# Mutating a minibinder against a HIT family protein

Target, a HIT family protein: MINIHMSDCLFCKIVEGKIPARCVYNDDTVMAFLDIQPVSRGHLLIIPKRHSADLLDMNAEDLQCVFVAVQSIGRAVELTTGADGFNLIVNKGEAAGQVIFHTHIHIIPRFIGDGLRHWPKIEIEDEQLDELAIRIKDSLK

Starting binder: GYTYTAYDANVNMYHYAEIHVEFLEKLLEKIKGDEDVAEERAYLKEELEYYREQYEEAKDYLENN

Co-folded model of the target and the binder:
Amino acid sequence: MINIHMSDCLFCKIVEGKIPARCVYNDDTVMAFLDIQPVSRGHLLIIPKRHSADLLDMNAEDLQCVFVAVQSIGRAVELTTGADGFNLIVNKGEAAGQVIFHTHIHIIPRFIGDGLRHWPKIEIEDEQLDELAIRIKDSLK
Amino acid sequence: GYTYTAYDANVNMYHYAEIHVEFLEKLLEKIKGDEDVAEERAYLKEELEYYREQYEEAKDYLENN
Repeated sequence: MINIHMSDCLFCKIVEGKIPARCVYNDDTVMAFLDIQPVSRGHLLIIPKRHSADLLDMNAEDLQCVFVAVQSIGRAVELTTGADGFNLIVNKGEAAGQVIFHTHIHIIPRFIGDGLRHWPKIEIEDEQLDELAIRIKDSLK
Repeated sequence: GYTYTAYDANVNMYHYAEIHVEFLEKLLEKIKGDEDVAEERAYLKEELEYYREQYEEAKDYLENN
């Protein structure tokens, strides 16, 4: 549901000022605010103000505005926190941990030695990789 | 605005926790009895208990302030 508005969405309520947040960026298209349950110092969310359920539902203009804002917000976060870098994470779907279905991008500042671990790798055969590549290409047609 | 109060934090957490409780309850129902994901199920149960506690704490704060 691409145009579900406001009355059922926490992030829409935050955009409208109905639910408070620690806002750090606000323009006509994009809002950013600190995560209420941060995994690192400076962890924040960047969202389009126009509701979309997930990344695949966003229109191209909102995508461009959001990712342009990521550059400036990311630079500001590194300067403020002294982070050694950051992860940019977009969760799409329940299995990826998406709980709130309003598209949002995490900036998670990283510090050398912070103990946050990467996803483990899997074993997969070359033949399976070849088949996957073909099938993904076919699905883009 | 610039002044983010304890009341504001509890309004946010009240709604945030409510959504997480509902999500976790539905997810746990989907994987009920699946022995292949027992460790994940245990983790999700701990998260559910955490957000239930956060919900009740925020609710109590808002009712008394």

Every structure and change in binding described here is a computational prediction, not a measurement.

## The surface around target Ile36

The first variant combines p.Met13Ile and p.Tyr16Leu in the binder's first helix. Both original residues touch target Ile36 and Gln37, and Tyr16 also reaches target Leu10 and Ile100. Predicted affinity decreases sharply against the reference, the best design so far, here the starting binder. No reliable binding arrangement emerges, perhaps because the shorter, branched side chains cannot cover this surface.

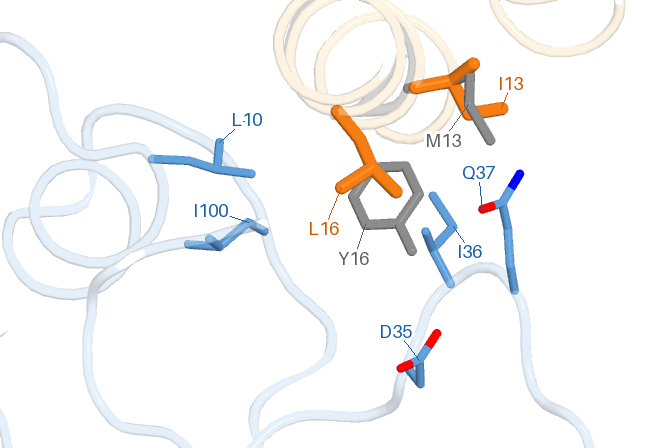
Binder p.Tyr16Leu and p.Met13Ile (old side chains gray, new orange) with target Leu10, Ile36, Gln37 and Ile100 (blue). In every panel, a dashed line is a polar contact in that particular model; the text goes by what most predictions agree on, which may be fewer bonds.

Next come p.Asn12Thr and p.Tyr50Phe. Binder Asn12 touches target Ile19 and Ile36 and hydrogen-bonds to the target Pro20 backbone, while Tyr50, in the second helix, hydrogen-bonds to target Gln37. The pair is predicted to be helpful and enters the reference. Thr12 preserves asparagine's contacts, and Phe50 stays against target Gln37 without the hydrogen bond. Threonine's methyl group may suit the neighboring isoleucines, though either mutation could be responsible.

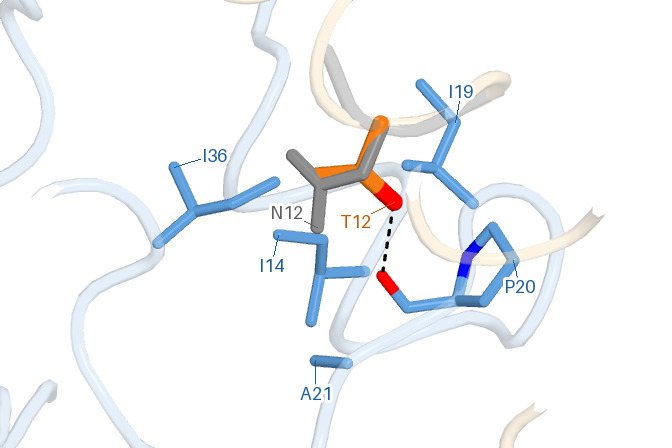
Binder p.Asn12Thr with target Ile19, Pro20 and Ile36.

Another variant joins p.Thr12Met and p.Tyr16Ile, both beside target Ile36, with p.Phe23Tyr and p.Tyr51Ser. Binder Phe23 rests on target Glu94 and Val99, and Tyr51 grazes target Gln37. Predicted affinity falls steeply. Met12 loses the backbone hydrogen bond, Ile16 retains only target Leu10, and binder Phe50 leaves target Gln37. These losses probably matter more than the change to Tyr23, which keeps its partners.

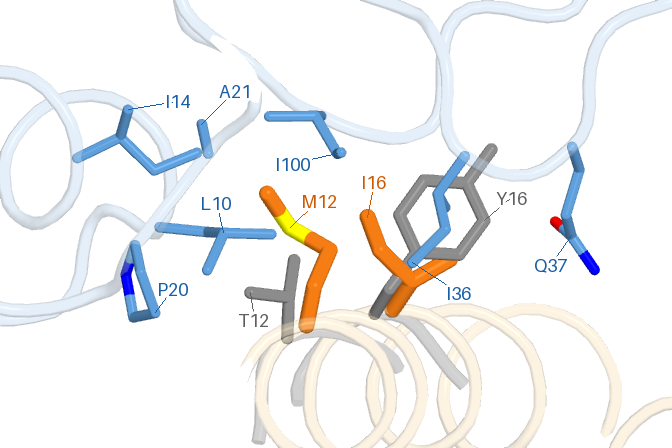
Binder p.Thr12Met and p.Tyr16Ile with target Leu10, Pro20 and Ile36.

Mutation p.Ala9Leu enlarges a residue that brushes target Arg22 and Ile36, while p.Tyr16Arg replaces the ring lying against target Leu10 and Ile100. Together they are predicted to be very harmful. The complex cannot be modelled with confidence; burying arginine's charge among hydrophobic residues is a plausible cause.

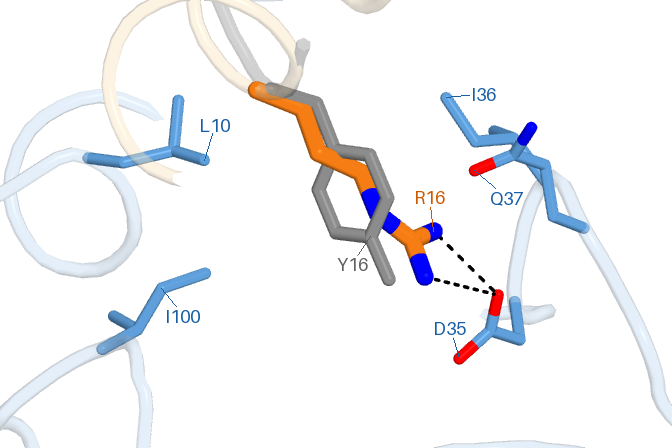
Binder p.Tyr16Arg with target Leu10, Asp35, Ile36 and Ile100.

With p.Tyr16Phe and p.Phe23Ile, the ring against target Leu10 loses its hydroxyl, and the ring against target Glu94 and Val99 becomes a branched side chain. Predicted affinity decreases. Phe16 keeps tyrosine's partners, whereas Ile23 holds only target Val99. Shorter reach at position 23 may be the cost, but a role for the hydroxyl cannot be excluded.

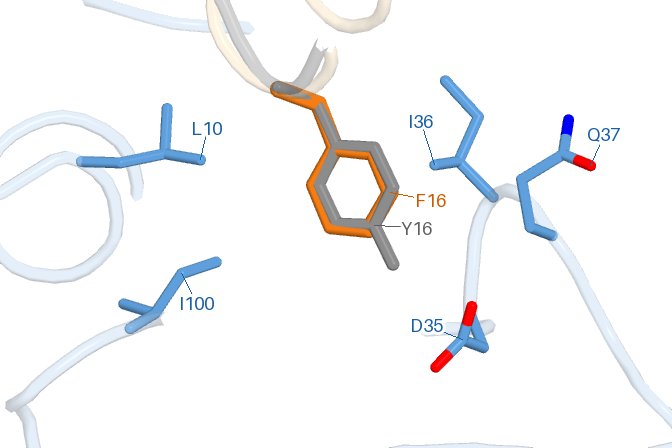
Binder p.Tyr16Phe with target Leu10, Ile36, Gln37 and Ile100.

## The loop around target Pro20

Mutations p.Asp8Phe and p.Thr12Ile alter partners of target Pro20: binder Asp8 lies against it, and Thr12 bonds to its backbone. The result is a large decrease in predicted affinity, with no dependable bound structure. Isoleucine branches like threonine but lacks the hydroxyl, so a lost hydrogen bond could contribute, as could crowding by Phe8.

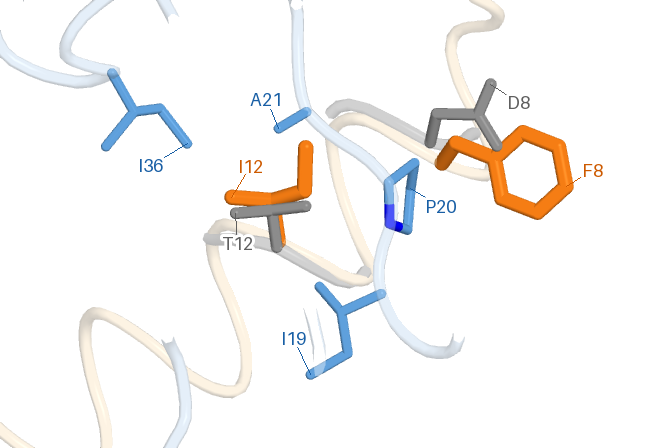
Binder p.Thr12Ile and p.Asp8Phe with target Ile19, Pro20 and Ile36.

Binder Tyr4, in a loop, lies along target Pro20, Ala21 and Arg22, while Met13 meets target Ile36 and Gln37. Combining p.Tyr4His with p.Met13Ile is predicted to be strongly harmful. His4 keeps the same neighbors, but Ile13 loses target Gln37, which now hydrogen-bonds to binder Gln54. The smaller, more polar ring may cover the loop less well, and isoleucine may lack methionine's reach.

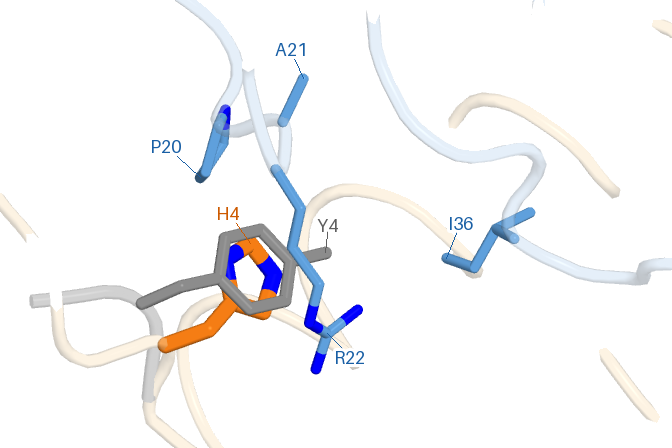
Binder p.Tyr4His with target Pro20, Ala21 and Arg22.

Larger side chains arrive with p.Tyr4Trp and p.Thr12Phe, both at positions contacting target Pro20. Predicted affinity drops greatly. Trp4 preserves the loop contacts, while Phe12 reaches target Ile14, Ala21 and Phe33 but forfeits the backbone bond. Binder Tyr16 also loses target Gln37, suggesting that the added bulk shifts the helix.

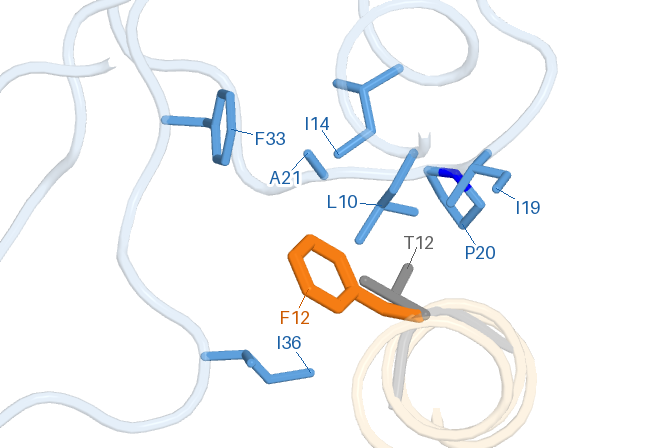
Binder p.Thr12Phe with target Ile14, Ala21, Phe33 and Ile36.

## Target Glu94 and the binder's first helix

The next variant carries p.Leu24Phe and p.Leu27Met, replacing leucines that make no lasting target contact in the reference. Predicted affinity increases, and both mutations are carried forward. Met27 settles against target Glu94, which gains a salt bridge from binder Lys26. Phe24 still lacks a stable contact, so flexible methionine offers the more direct explanation, although an indirect effect of the ring is possible.

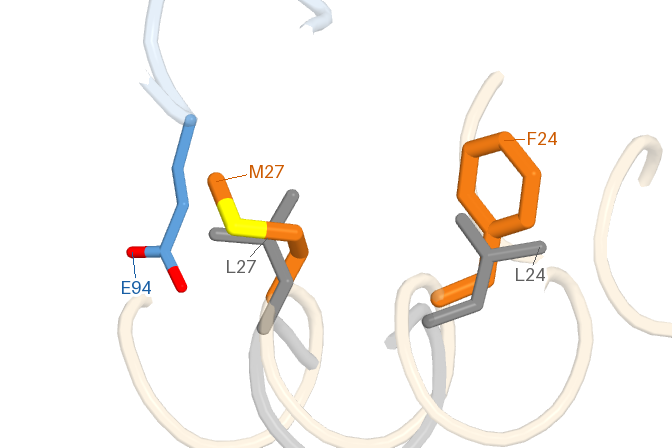
Binder p.Leu27Met and p.Leu24Phe with target Glu94.

A broader variant combines p.Tyr2Met, p.Tyr4Gln, p.Tyr16Trp and p.Phe23Tyr. Binder Tyr2 skims target Arg22, Tyr4 covers the target Pro20 loop, Tyr16 sits by target Ile36, and Phe23 meets target Glu94 and Val99. The set is predicted to be harmful. Trp16 trades target Gln37 for Phe11, Asp35 and Leu45, and binder Tyr23 bonds to the target Glu94 backbone, but Met2 and Gln4 are disengaged. Losing the loop contacts may outweigh those additions.

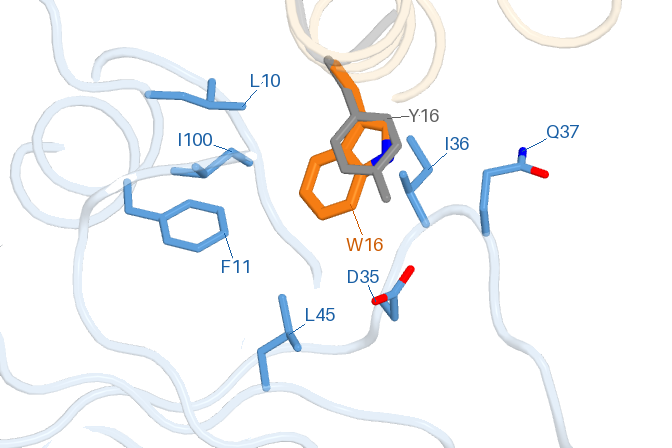
Binder p.Tyr16Trp with target Leu10, Phe11, Asp35 and Leu45.

Mutation p.Val11Ala trims a side chain resting on target Pro20, and p.Tyr51Phe alters one that only grazes target Gln37. Predicted affinity declines. Ala11 scarcely reaches the proline, while Phe51 remains marginal, making lost hydrophobic contact at position 11 the likelier cause.

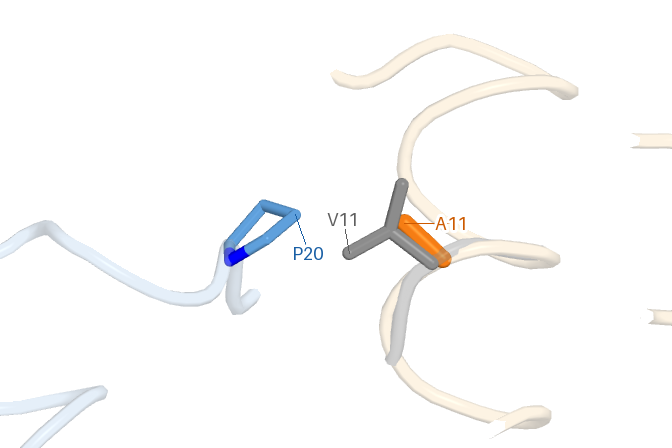
Binder p.Val11Ala with target Pro20.

The pair p.Phe23Asn and p.Met27Tyr replaces residues that both lean on target Glu94. This variant lowers predicted affinity. Asn23 hydrogen-bonds to the backbone of target Val99, a residue binder Phe24 now touches too. However, Asn23 leaves target Glu94, Tyr27 hardly meets it, and the binder's Lys26 salt bridge disappears. Loosening the hold on this glutamate probably costs more than the new contacts return.

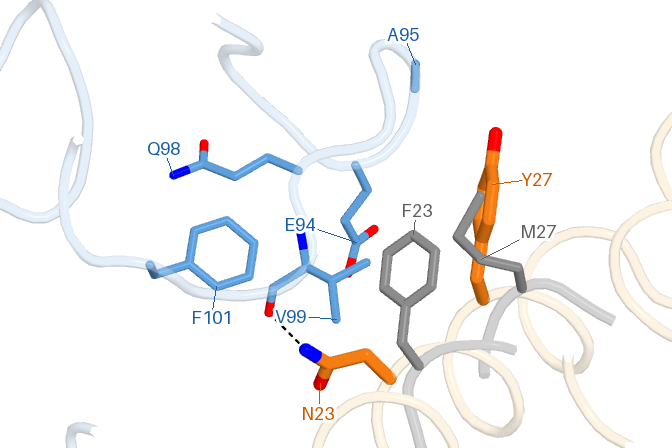
Binder p.Phe23Asn and p.Met27Tyr with target Glu94, Ala95 and Val99.

With p.Val11Tyr and p.Phe23Tyr, tyrosines replace the valine on target Pro20 and the phenylalanine on target Glu94 and Val99. The combination is predicted to be harmless but offers no clear gain, so the reference stands. Tyr11 adds contact with target Ile19, and Tyr23 bonds to the target Glu94 backbone. Stripping water from a hydroxyl may cost about as much as its new bond provides.

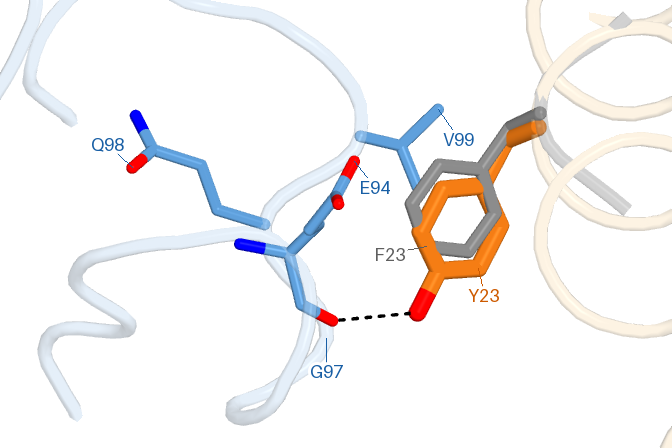
Binder p.Phe23Tyr with target Glu94 and Val99.

Mutation p.Phe23Tyr, beside target Glu94 and Val99, is then paired with p.Val21Ile, at a position without persistent target contact. Predicted affinity is essentially unchanged, and neither is adopted here. Ile21 remains uninvolved and Tyr23 forms the same backbone bond, suggesting that this bond adds little by itself.

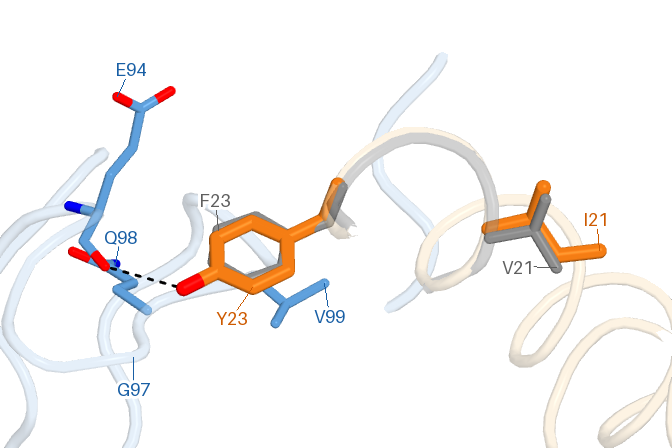
Binder p.Phe23Tyr and p.Val21Ile with target Glu94 and Val99.

## Target Gln37 and the flanking patches

Mutations p.Tyr16Asp and p.Phe50Ser put small polar residues in place of rings that touch target Gln37. Predicted affinity decreases. Asp16 only brushes target Leu10, Ile36 and Ile100, and Ser50 has no lasting partner. A short, charged side chain seems poorly matched to this largely hydrophobic patch.

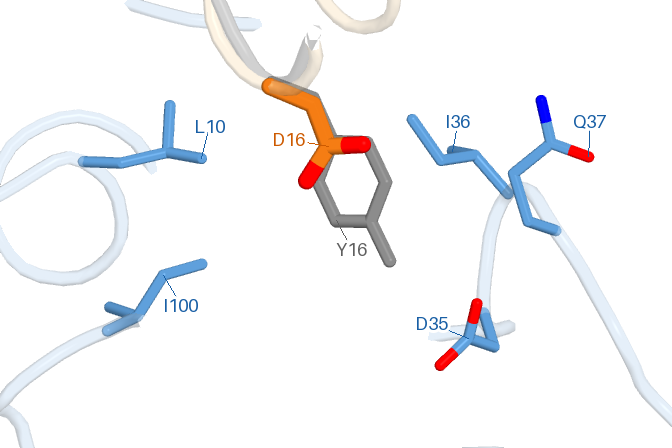
Binder p.Tyr16Asp with target Leu10, Ile36, Gln37 and Ile100.

Another variant brings together p.Ala9Glu, p.His15Ala, p.Phe23Tyr and p.Gln54Lys. Binder Ala9 skims target Arg22 and Ile36, His15 touches target Ile19, Phe23 meets target Glu94 and Val99, and Gln54 grazes target Gln37. The set is predicted to be helpful and joins the reference. Glu9 forms a salt bridge with target Arg22, Tyr23 makes its backbone bond, Ala15 releases target Ile19, and Lys54 stays peripheral. Since Tyr23 brings no evident gain in earlier variants, the salt bridge is an attractive explanation, though no variant isolates it.

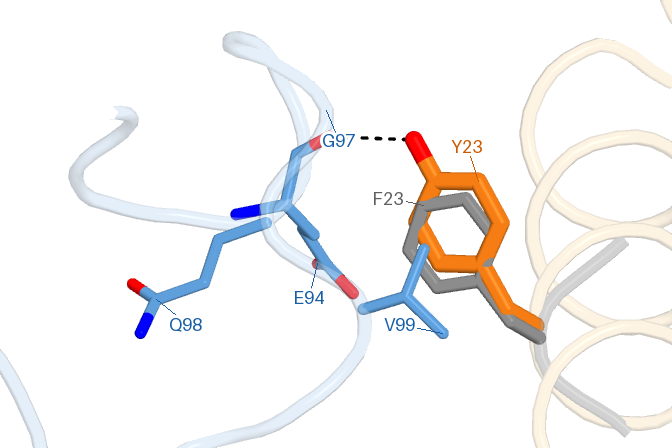
Binder p.Phe23Tyr with target Glu94, Gly97, Gln98 and Val99.

Mutations p.Tyr4Ala and p.Val11Trp shrink one partner of target Pro20 and enlarge another. Predicted affinity decreases markedly. Ala4 retains only the proline, and Trp11 moves to target Ile19. Although binder Tyr2 picks up target Arg22, Thr12 loses its backbone bond and target Ile36, and Met13 loses target Gln37. Redistributing bulk here appears to unseat neighboring residues.

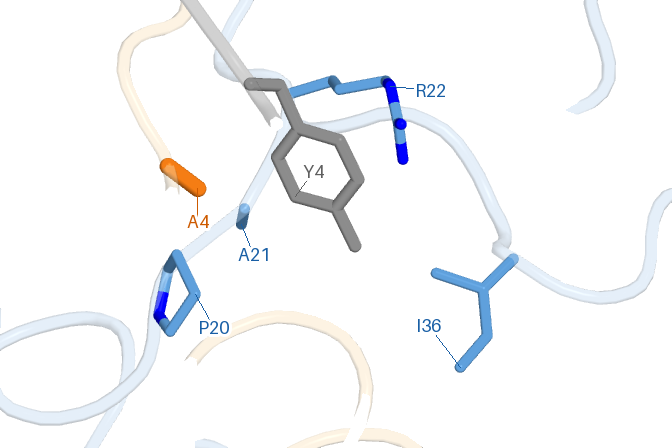
Binder p.Tyr4Ala with target Pro20, Ala21 and Arg22.

Next are p.His20Val, p.Tyr23Arg, p.Lys30Glu and p.Phe50Tyr. Binder His20 touches target Val99, Tyr23 and Lys30 hold target Glu94 by a hydrogen bond and a salt bridge respectively, and Phe50 meets target Gln37. The predicted effect is harmful. Glu30 places negative charge near target Glu94, which loses its bonds to binder positions 23, 26 and 30, and Val20 barely reaches target Val99. Repulsion and lost bonds probably outweigh the hydrogen bond Tyr50 regains with target Gln37.

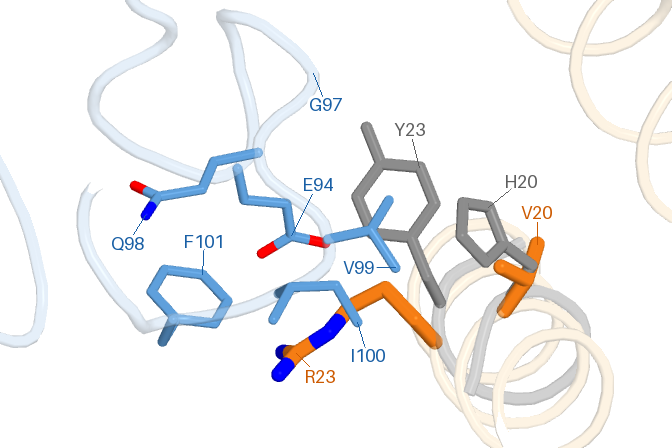
Binder p.Tyr23Arg and p.His20Val with target Glu94, Val99 and Phe101.

Mutations p.Tyr4Gly, p.Met13Ile, p.Tyr16Leu and p.Tyr23Asn span the interface, replacing partners of target Pro20, Ile36, Gln37 and Glu94. They are predicted to be severely harmful, and no trustworthy complex results. Removing aromatic rings from all these patches likely leaves too little to seat the binder.

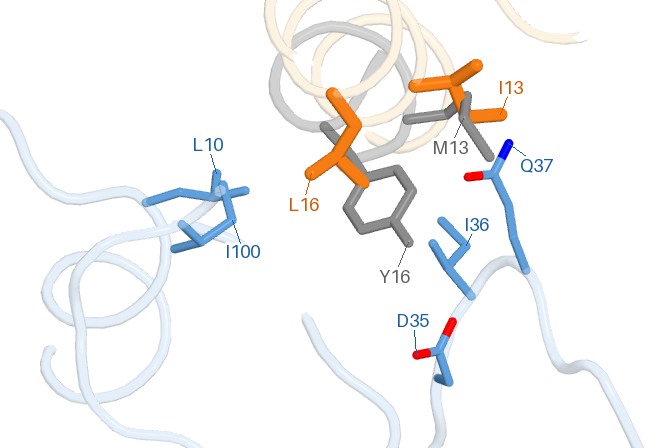
Binder p.Tyr16Leu and p.Met13Ile with target Leu10, Ile36 and Gln37.

## The whole interface

The best design has far higher predicted affinity than the start and a confidently modelled interface. It carries p.Ala9Glu, p.Asn12Thr, p.His15Ala, p.Phe23Tyr, p.Leu24Phe, p.Leu27Met, p.Tyr50Phe and p.Gln54Lys.

Final binder: GYTYTAYDENVTMYAYAEIHVEYFEKMLEKIKGDEDVAEERAYLKEELEFYREKYEEAKDYLENN

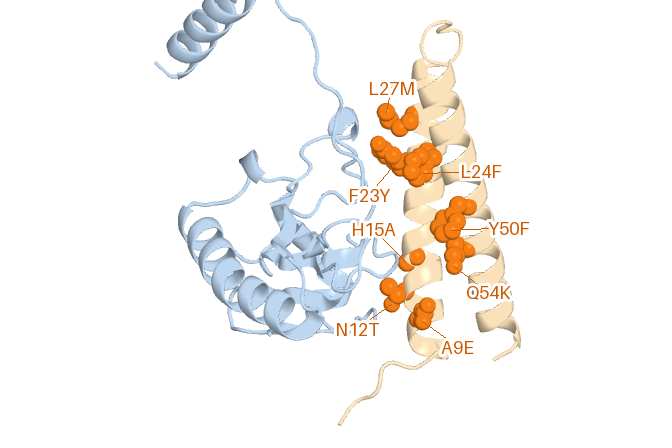
The final complex, with the target pale blue, the binder pale orange and side chains that differ from the start as orange spheres.

Along the target's Pro20 loop, the predictions favor binder Tyr4, a side chain larger than alanine at position 11, and a compact hydrogen-bond donor such as threonine at 12. Glutamate at 9 complements target Arg22.

Around target Leu10, Ile36, Gln37 and Ile100, they favor broad, mostly hydrophobic coverage from binder Tyr16, Met13 and Phe50. Near target Glu94 and Val99, they favor binder His20, phenylalanine or tyrosine at 23, methionine at 27, and positive charges at 26 and 30.

Because mutations always arrive in groups, each preference is an inference. With that caution, the predictions argue against shrinking binder Tyr4, putting large hydrophobic residues at 12, replacing Tyr16 with aliphatic or charged side chains, and placing negative charge beside target Glu94.